# Interface edits in an antibody Fv against a DUF4911 domain-containing protein

The target was a DUF4911 domain-containing protein from Planctomycetota.

Target sequence: MEFQTVGQEKDRFYSRLSMIPGIRPMPSVGDWILLQVARPAEVARRVARKFDATIISVPRHVDGAVRVTVRDPKTNERLLRTLREAVA

Starting Fv, with heavy (HC) and light (LC) chains each numbered sequentially: VH: QVQLQQSGGGSVKPGGSLKLSCSASGFSITDYLMSWVRQTPEKRLEWVASMTPQGTTHYPDTVKGRFTISRDTVKNIVYLQMSSLRSEDTAMYYCVRLNWRSSYWGQGTTVTVSS VL: DVLLTQTPLSLPVSLGEQASISCRSSQSLVDKFGNNFFEWYLQKPGQSPKLLIYKISDRASGVPDRFSGSGSGTDFTLKISRVEAEDLGIYYCFQRQYGRATFGGGTKLEIK

Backbone model:
Amino acid sequence: MEFQTVGQEKDRFYSRLSMIPGIRPMPSVGDWILLQVARPAEVARRVARKFDATIISVPRHVDGAVRVTVRDPKTNERLLRTLREAVA
Amino acid sequence: QVQLQQSGGGSVKPGGSLKLSCSASGFSITDYLMSWVRQTPEKRLEWVASMTPQGTTHYPDTVKGRFTISRDTVKNIVYLQMSSLRSEDTAMYYCVRLNWRSSYWGQGTTVTVSS
Amino acid sequence: DVLLTQTPLSLPVSLGEQASISCRSSQSLVDKFGNNFFEWYLQKPGQSPKLLIYKISDRASGVPDRFSGSGSGTDFTLKISRVEAEDLGIYYCFQRQYGRATFGGGTKLEIK
Repeated sequence: MEFQTVGQEKDRFYSRLSMIPGIRPMPSVGDWILLQVARPAEVARRVARKFDATIISVPRHVDGAVRVTVRDPKTNERLLRTLREAVA
Repeated sequence: QVQLQQSGGGSVKPGGSLKLSCSASGFSITDYLMSWVRQTPEKRLEWVASMTPQGTTHYPDTVKGRFTISRDTVKNIVYLQMSSLRSEDTAMYYCVRLNWRSSYWGQGTTVTVSS
Repeated sequence: DVLLTQTPLSLPVSLGEQASISCRSSQSLVDKFGNNFFEWYLQKPGQSPKLLIYKISDRASGVPDRFSGSGSGTDFTLKISRVEAEDLGIYYCFQRQYGRATFGGGTKLEIK
């Protein structure tokens, strides 16, 4: 298995996020992604219960979105599952 | 060094069948929207199949029921099974990995359907 | 499904001239927050299509700044400020929504 860069993992994570019903990832620079979701405060709370508080936040200046941090592939797989449940 | 290496293709008579293969390296096909796009002799591009990371498939009406996208996630191969082929299916077929800021295209595989 | 109509079908230009290609969609491709998967592709002779512009106006990696994209919900434009010989080929607009996609009919850029 080839070693993945941070940019490659972000592209992979973005691709997986874009296929979750109820989530619309937005282009960004940096090690985070903005996600359009219907209930951002509730989604953030549900996700934060299973992770630390730095994994997800509700940005002050962007309506209808949460900000998620891009981590290692294994953590991102857990995050994908948790997000899918949180927006269901 | 994302690579999509295609194989299969060839000439068949109307009503025939072919199976195209797309071997992916440098990424897992379960992480991306994988698609088949064909280019007709008139140089029109037409999407003909896609598969999501979860395995959900989509087809346009022009090929629905005749074409099937599938995959082998262990070998990291995407397939296009084509049946009941018609002359209008004659095209160069591309395997494509789609994402928000990039797309990767295989080298193309020619399919010719003629009497 | 979404229909994309490109004009013109053929575009002969002189080197150094500006070129402009239009693409119209049968329905809005951009939501109220600006989200979309509208793209431009260039297929040079003998090659596979390559991504040129994504998200209406963002240049793909390695694409020179003489290429610019613009547009709104149903009307989109690709401009080449100064055409070079390496720019010839067929340009396609493209959209996808979830797992379904459509291409425009193509515009062949030819040097006079």

All structures and outcomes reflect a model's predictions about the interface rather than laboratory measurements.

## The light-chain loops

In step 1, LC R96W in CDR-L3 increased predicted affinity and became the parent. The starting design could not be placed reliably on the target, whereas the variant docked with LC W96 grazing target M19. So faint a contact did not by itself explain the gain.

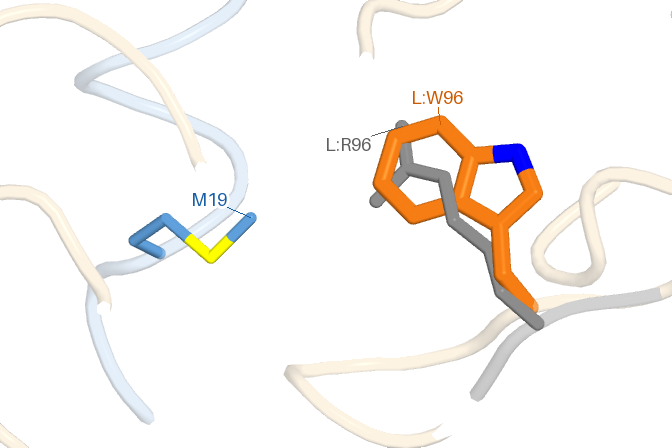
LC R96W beside target M19, with the old side chain gray, the new one orange and the target blue. Each close-up shows one of several predicted models, with close polar atoms joined by dashes; the text goes by what most predictions agree on, which may be fewer bonds.

Step 2, LC G34D in CDR-L1, scored far above the parent and was kept. The glycine had no stable contact, while the aspartate hydrogen-bonded through its backbone to target R24. Elsewhere, HC Y32 and N99 gained hydrogen bonds to target D11, although some HC packing was lost. Replacing a flexible glycine may have steadied the loop.

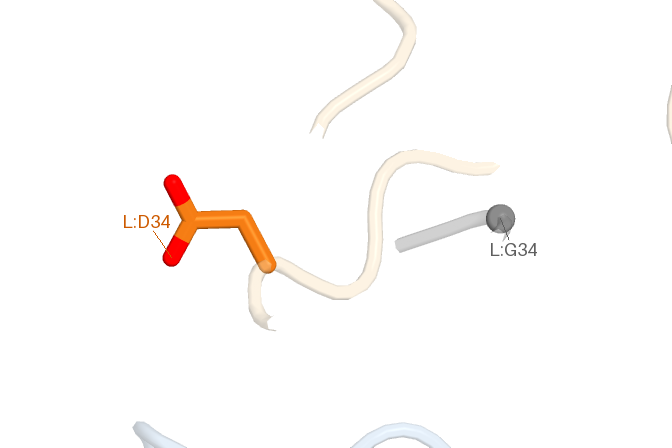
LC G34D, with the old binder laid onto the new pose and no target residue near enough to draw.

## CDR-H1 and CDR-L1

Step 3 combined HC D31H with LC N36Q, and predicted affinity decreased sharply. HC D31 had formed salt bridges with target R12 and R16, while LC N36 had only brushed target R24. The variant had no reliable pose. Losing the negative charge was a plausible cause, but the edits were not tested separately.

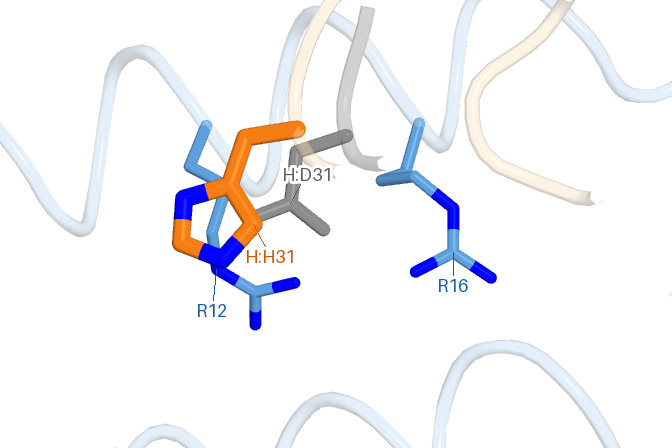
HC D31H with target R12 and R16.

LC N35S, in step 4, had a strongly negative predicted effect. The asparagine had hydrogen-bonded to the backbone of target S18 and I23, which the shorter serine probably could not reach. Serine instead made a backbone hydrogen bond to target R24, and LC D34 lost its own.

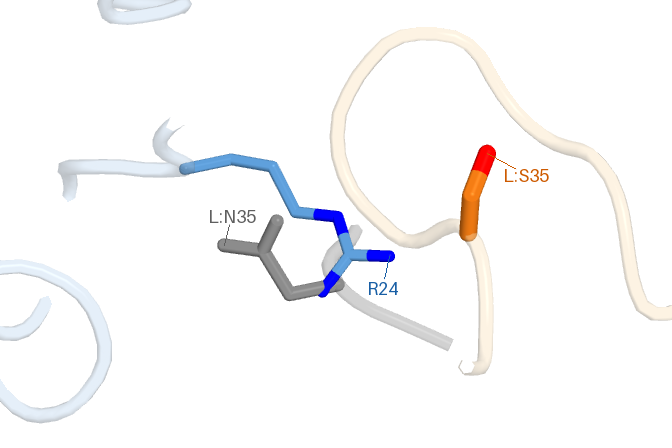
LC N35S with target R24, the old binder laid onto the new pose.

With HC Y32D in step 5, the design was much less likely to bind, by the model. The tyrosine had hydrogen-bonded to target D11 and rested against S15. Aspartate bonded only to target S15, and neighboring HC D31 lost both salt bridges. A short acid was presumably a poor partner for the acidic target D11.

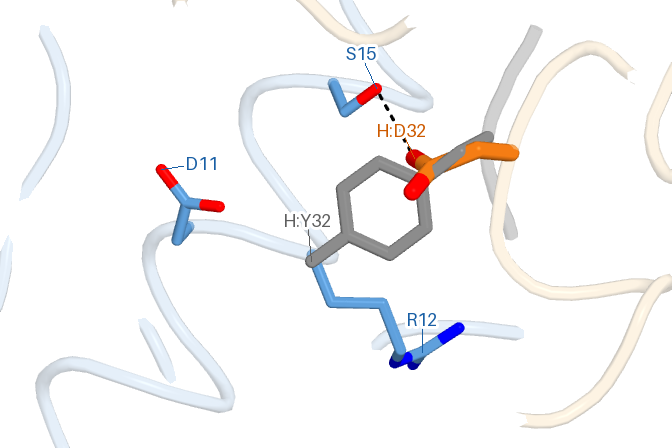
HC Y32D with target D11, R12 and S15.

Step 6 paired LC N35F with LC N36D and scored far below the parent. No dependable pose remained. Phenylalanine could not reproduce the hydrogen bonds from LC N35 to the target backbone, though the new acid, at a position that had skimmed target R24, may also have contributed.

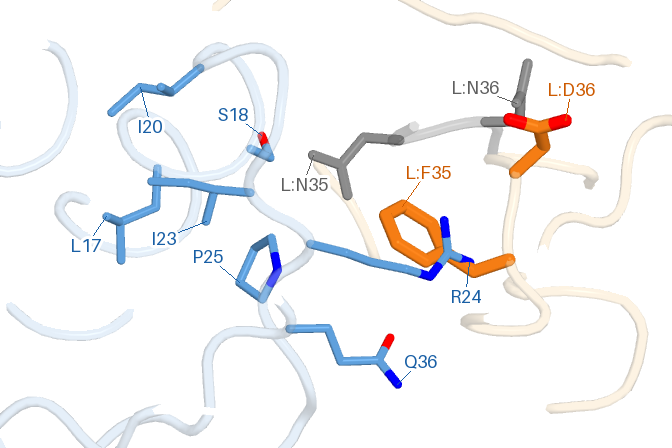
LC N35F and N36D laid onto the parent's pose, with target residues including S18, I23 and R24.

In step 7, LC F37L greatly decreased predicted affinity. The ring had lain against target S18, whereas leucine made no lasting contact, and LC N35 lost its bond to the same residue. The broad aromatic face may have supported this part of the loop.

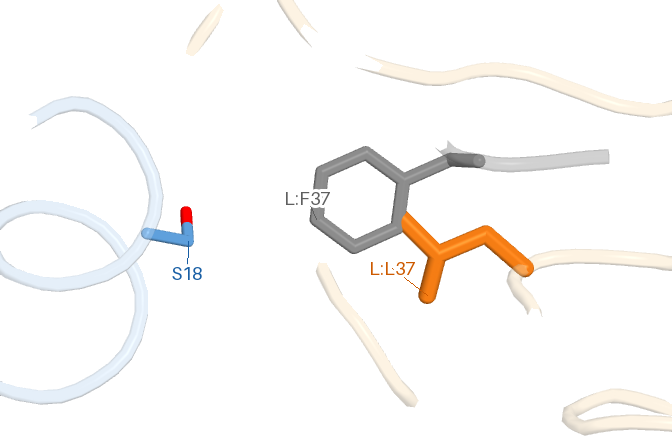
LC F37L with target S18.

Step 8, LC K32Q, scored about level with the parent and was not kept. Lysine had packed against target Q36, and glutamine lightly touched target R24 and Q36. The positive charge appeared to matter little in this parent.

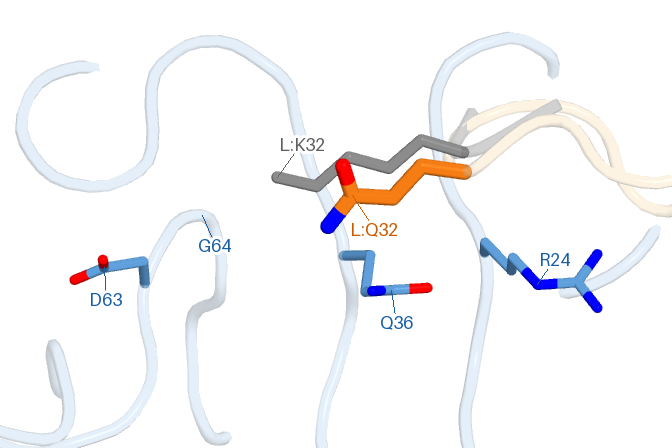
LC K32Q with target R24, Q36, D63 and G64.

## Around target D11, R24 and M19

In step 9, the predicted effect of HC N99R in CDR-H3 was strongly negative. The asparagine had hydrogen-bonded to target D11, and the variant could not be docked reliably. Although arginine offered a complementary charge, it may have been too large for the site.

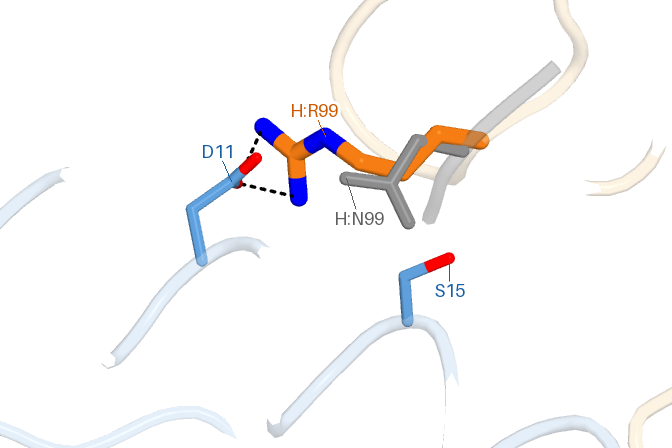
HC N99R with target D11 and S15.

Step 10 combined LC D31S with LC N35S, increased predicted affinity and became the parent. LC D31 had only grazed target R24, but now the backbones of LC S31 and K32 both bonded to that arginine, replacing the bond from LC D34. LC S35 made only faint contacts, and HC L33 gained packing against target M19. Since LC N35S alone had scored far below the same parent, LC D31S made the difference in this background, perhaps by letting the loop resettle. It was never tested alone.

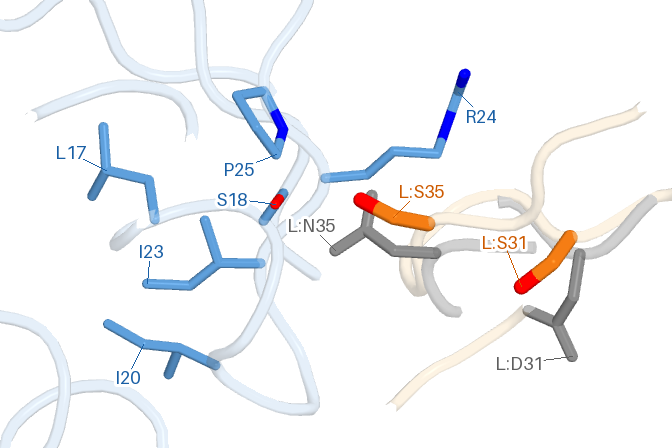
LC D31S and N35S with target residues including S18, I23, R24 and P25.

HC L33D in CDR-H1, step 11, left the design far less likely to bind, by the model. Leucine had packed against target M19, and the variant had no trustworthy pose. Burying a charge against that hydrophobic side chain was probably costly.

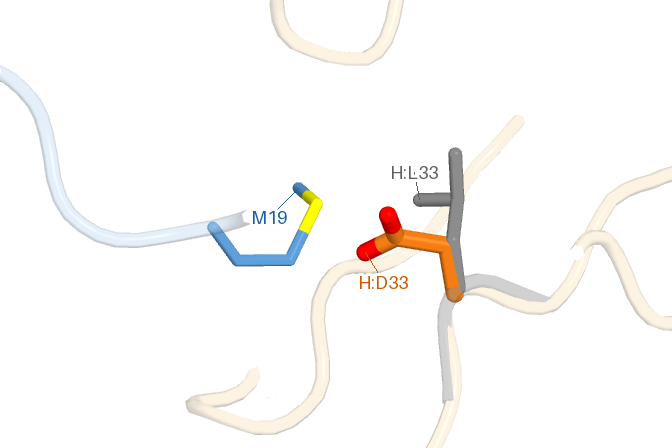
HC L33D laid onto the parent's pose, with target M19.

## CDR-L3 and CDR-L1 along the target loop

Step 12, LC Y98S in CDR-L3, scored far below the parent. Tyrosine had covered target M19, I20 and P21, a nonpolar patch that serine seemed too small to reach. The hydrogen bonds of HC Y32 and N99 to target D11 were also disrupted.

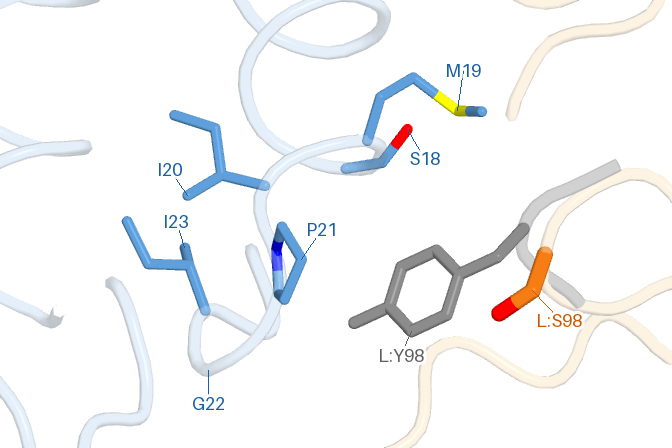
LC Y98S with target residues S18 through I23.

In step 13, LC K32V sharply decreased predicted affinity. In this parent, unlike that of step 8, the lysine formed a salt bridge with target D63 and a backbone bond to target R24. Valine lost both and packed against target M26 in a shifted pose. Either the missing charge or valine's branching near the backbone could have been responsible.

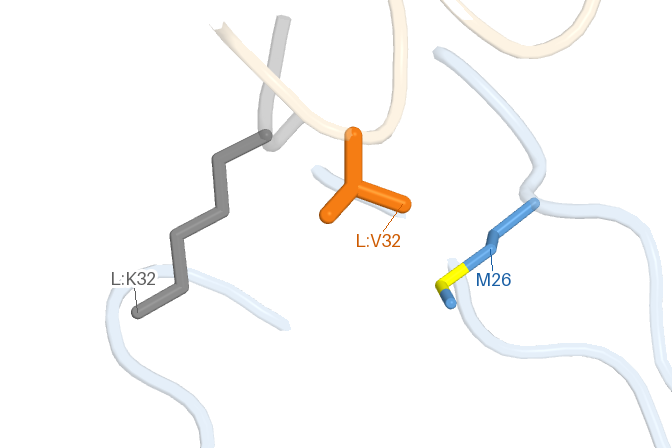
LC K32V with target M26, the old binder laid onto the new pose.

LC Y98K, in step 14, had a negative predicted effect. Lysine did not maintain the tyrosine's contacts with target M19, I20 and P21, and LC K32 lost its salt bridge. The decrease was smaller than with serine, possibly because the HC bonds to target D11 survived.

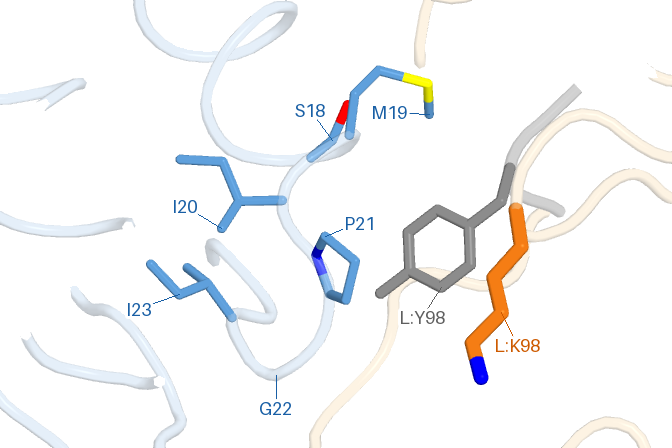
LC Y98K with target residues S18 through I23.

Step 15 joined LC F33H with LC S35W and scored far below the parent. Phenylalanine had packed against target Q36, V37 and A38 and shared a backbone hydrogen bond with I23, while histidine merely skimmed Q36. Tryptophan replaced serine's faint contacts with packing against target R24, P25 and P27, but the pose shifted. Neither edit could be singled out as the cause.

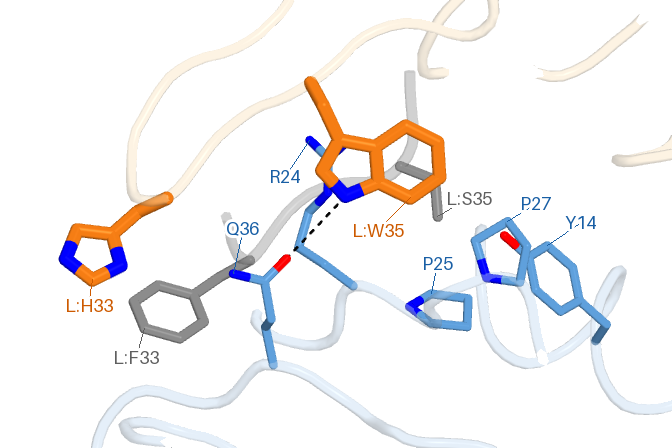
LC F33H and S35W with target Y14, R24, P25, P27 and Q36, the old binder laid onto the new pose.

In step 16, LC S35N with LC Y98V greatly decreased predicted affinity. Asparagine restored the bonds to the backbone of target S18 and I23, but valine lost the tyrosine's packing. This fit the other losses at LC position 98, although the reversion was not tested separately.

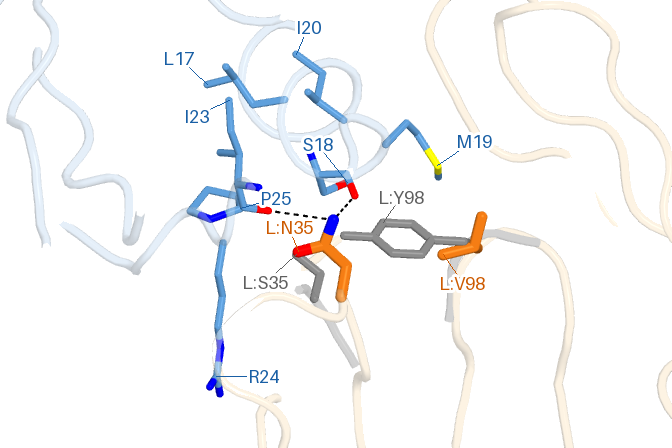
LC S35N and Y98V with target residues including S18, M19, I20 and I23.

## CDR-H1 at the target helix

HC D31E, in step 17, made binding much less likely, by the model. Glutamate kept the salt bridges to target R12 and R16 and, like aspartate, sat near target E77. However, the backbone bond to target S15 disappeared, as did the HC Y32 contacts with target D11 and S15. The extra methylene may have displaced the loop, suggesting that charge alone was insufficient.

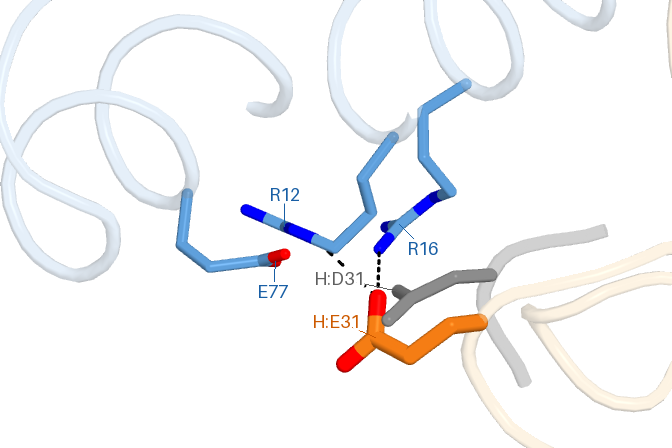
HC D31E with target R12, R16 and E77.

## The whole interface

The best design came from step 10 and carried LC D31S, G34D, N35S and R96W. It scored far above the starting design and had a confidently predicted interface.

Final sequence: VH: QVQLQQSGGGSVKPGGSLKLSCSASGFSITDYLMSWVRQTPEKRLEWVASMTPQGTTHYPDTVKGRFTISRDTVKNIVYLQMSSLRSEDTAMYYCVRLNWRSSYWGQGTTVTVSS VL: DVLLTQTPLSLPVSLGEQASISCRSSQSLVSKFDSNFFEWYLQKPGQSPKLLIYKISDRASGVPDRFSGSGSGTDFTLKISRVEAEDLGIYYCFQWQYGRATFGGGTKLEIK

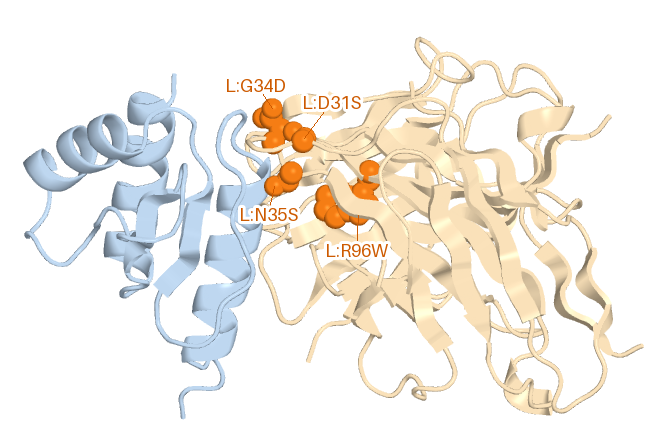
The final complex, with the target pale blue, the binder pale orange and side chains that differ from the start as orange spheres.

Along the target helix, the predictions favored a short acid at HC 31 for target R12 and R16, with tyrosine at HC 32 and asparagine at HC 99 as hydrogen-bond donors to target D11. The HC Y32 bond was missing in every large decrease that still yielded a pose. Hydrophobic cover was preferred at target M19, I20 and P21, where LC Y98 spanned all three and HC L33 met M19. HC T52, P53 and W100 added packing but were not varied.

In CDR-L1, the predictions favored backbone hydrogen bonds to target R24, paired serines at LC 31 and 35, and lysine at LC 32 once it reached target D63. They also favored aspartate over glycine at LC 34, which ultimately bonded to the backbone of target G22, and phenylalanine at LC 37 and, less certainly, LC 33. In CDR-L3, tryptophan was preferred to arginine at LC 96 despite little direct contact. The predictions disfavored replacing interface aromatics with smaller residues, placing charges against target M19, and lengthening short polar side chains that already reached their partners.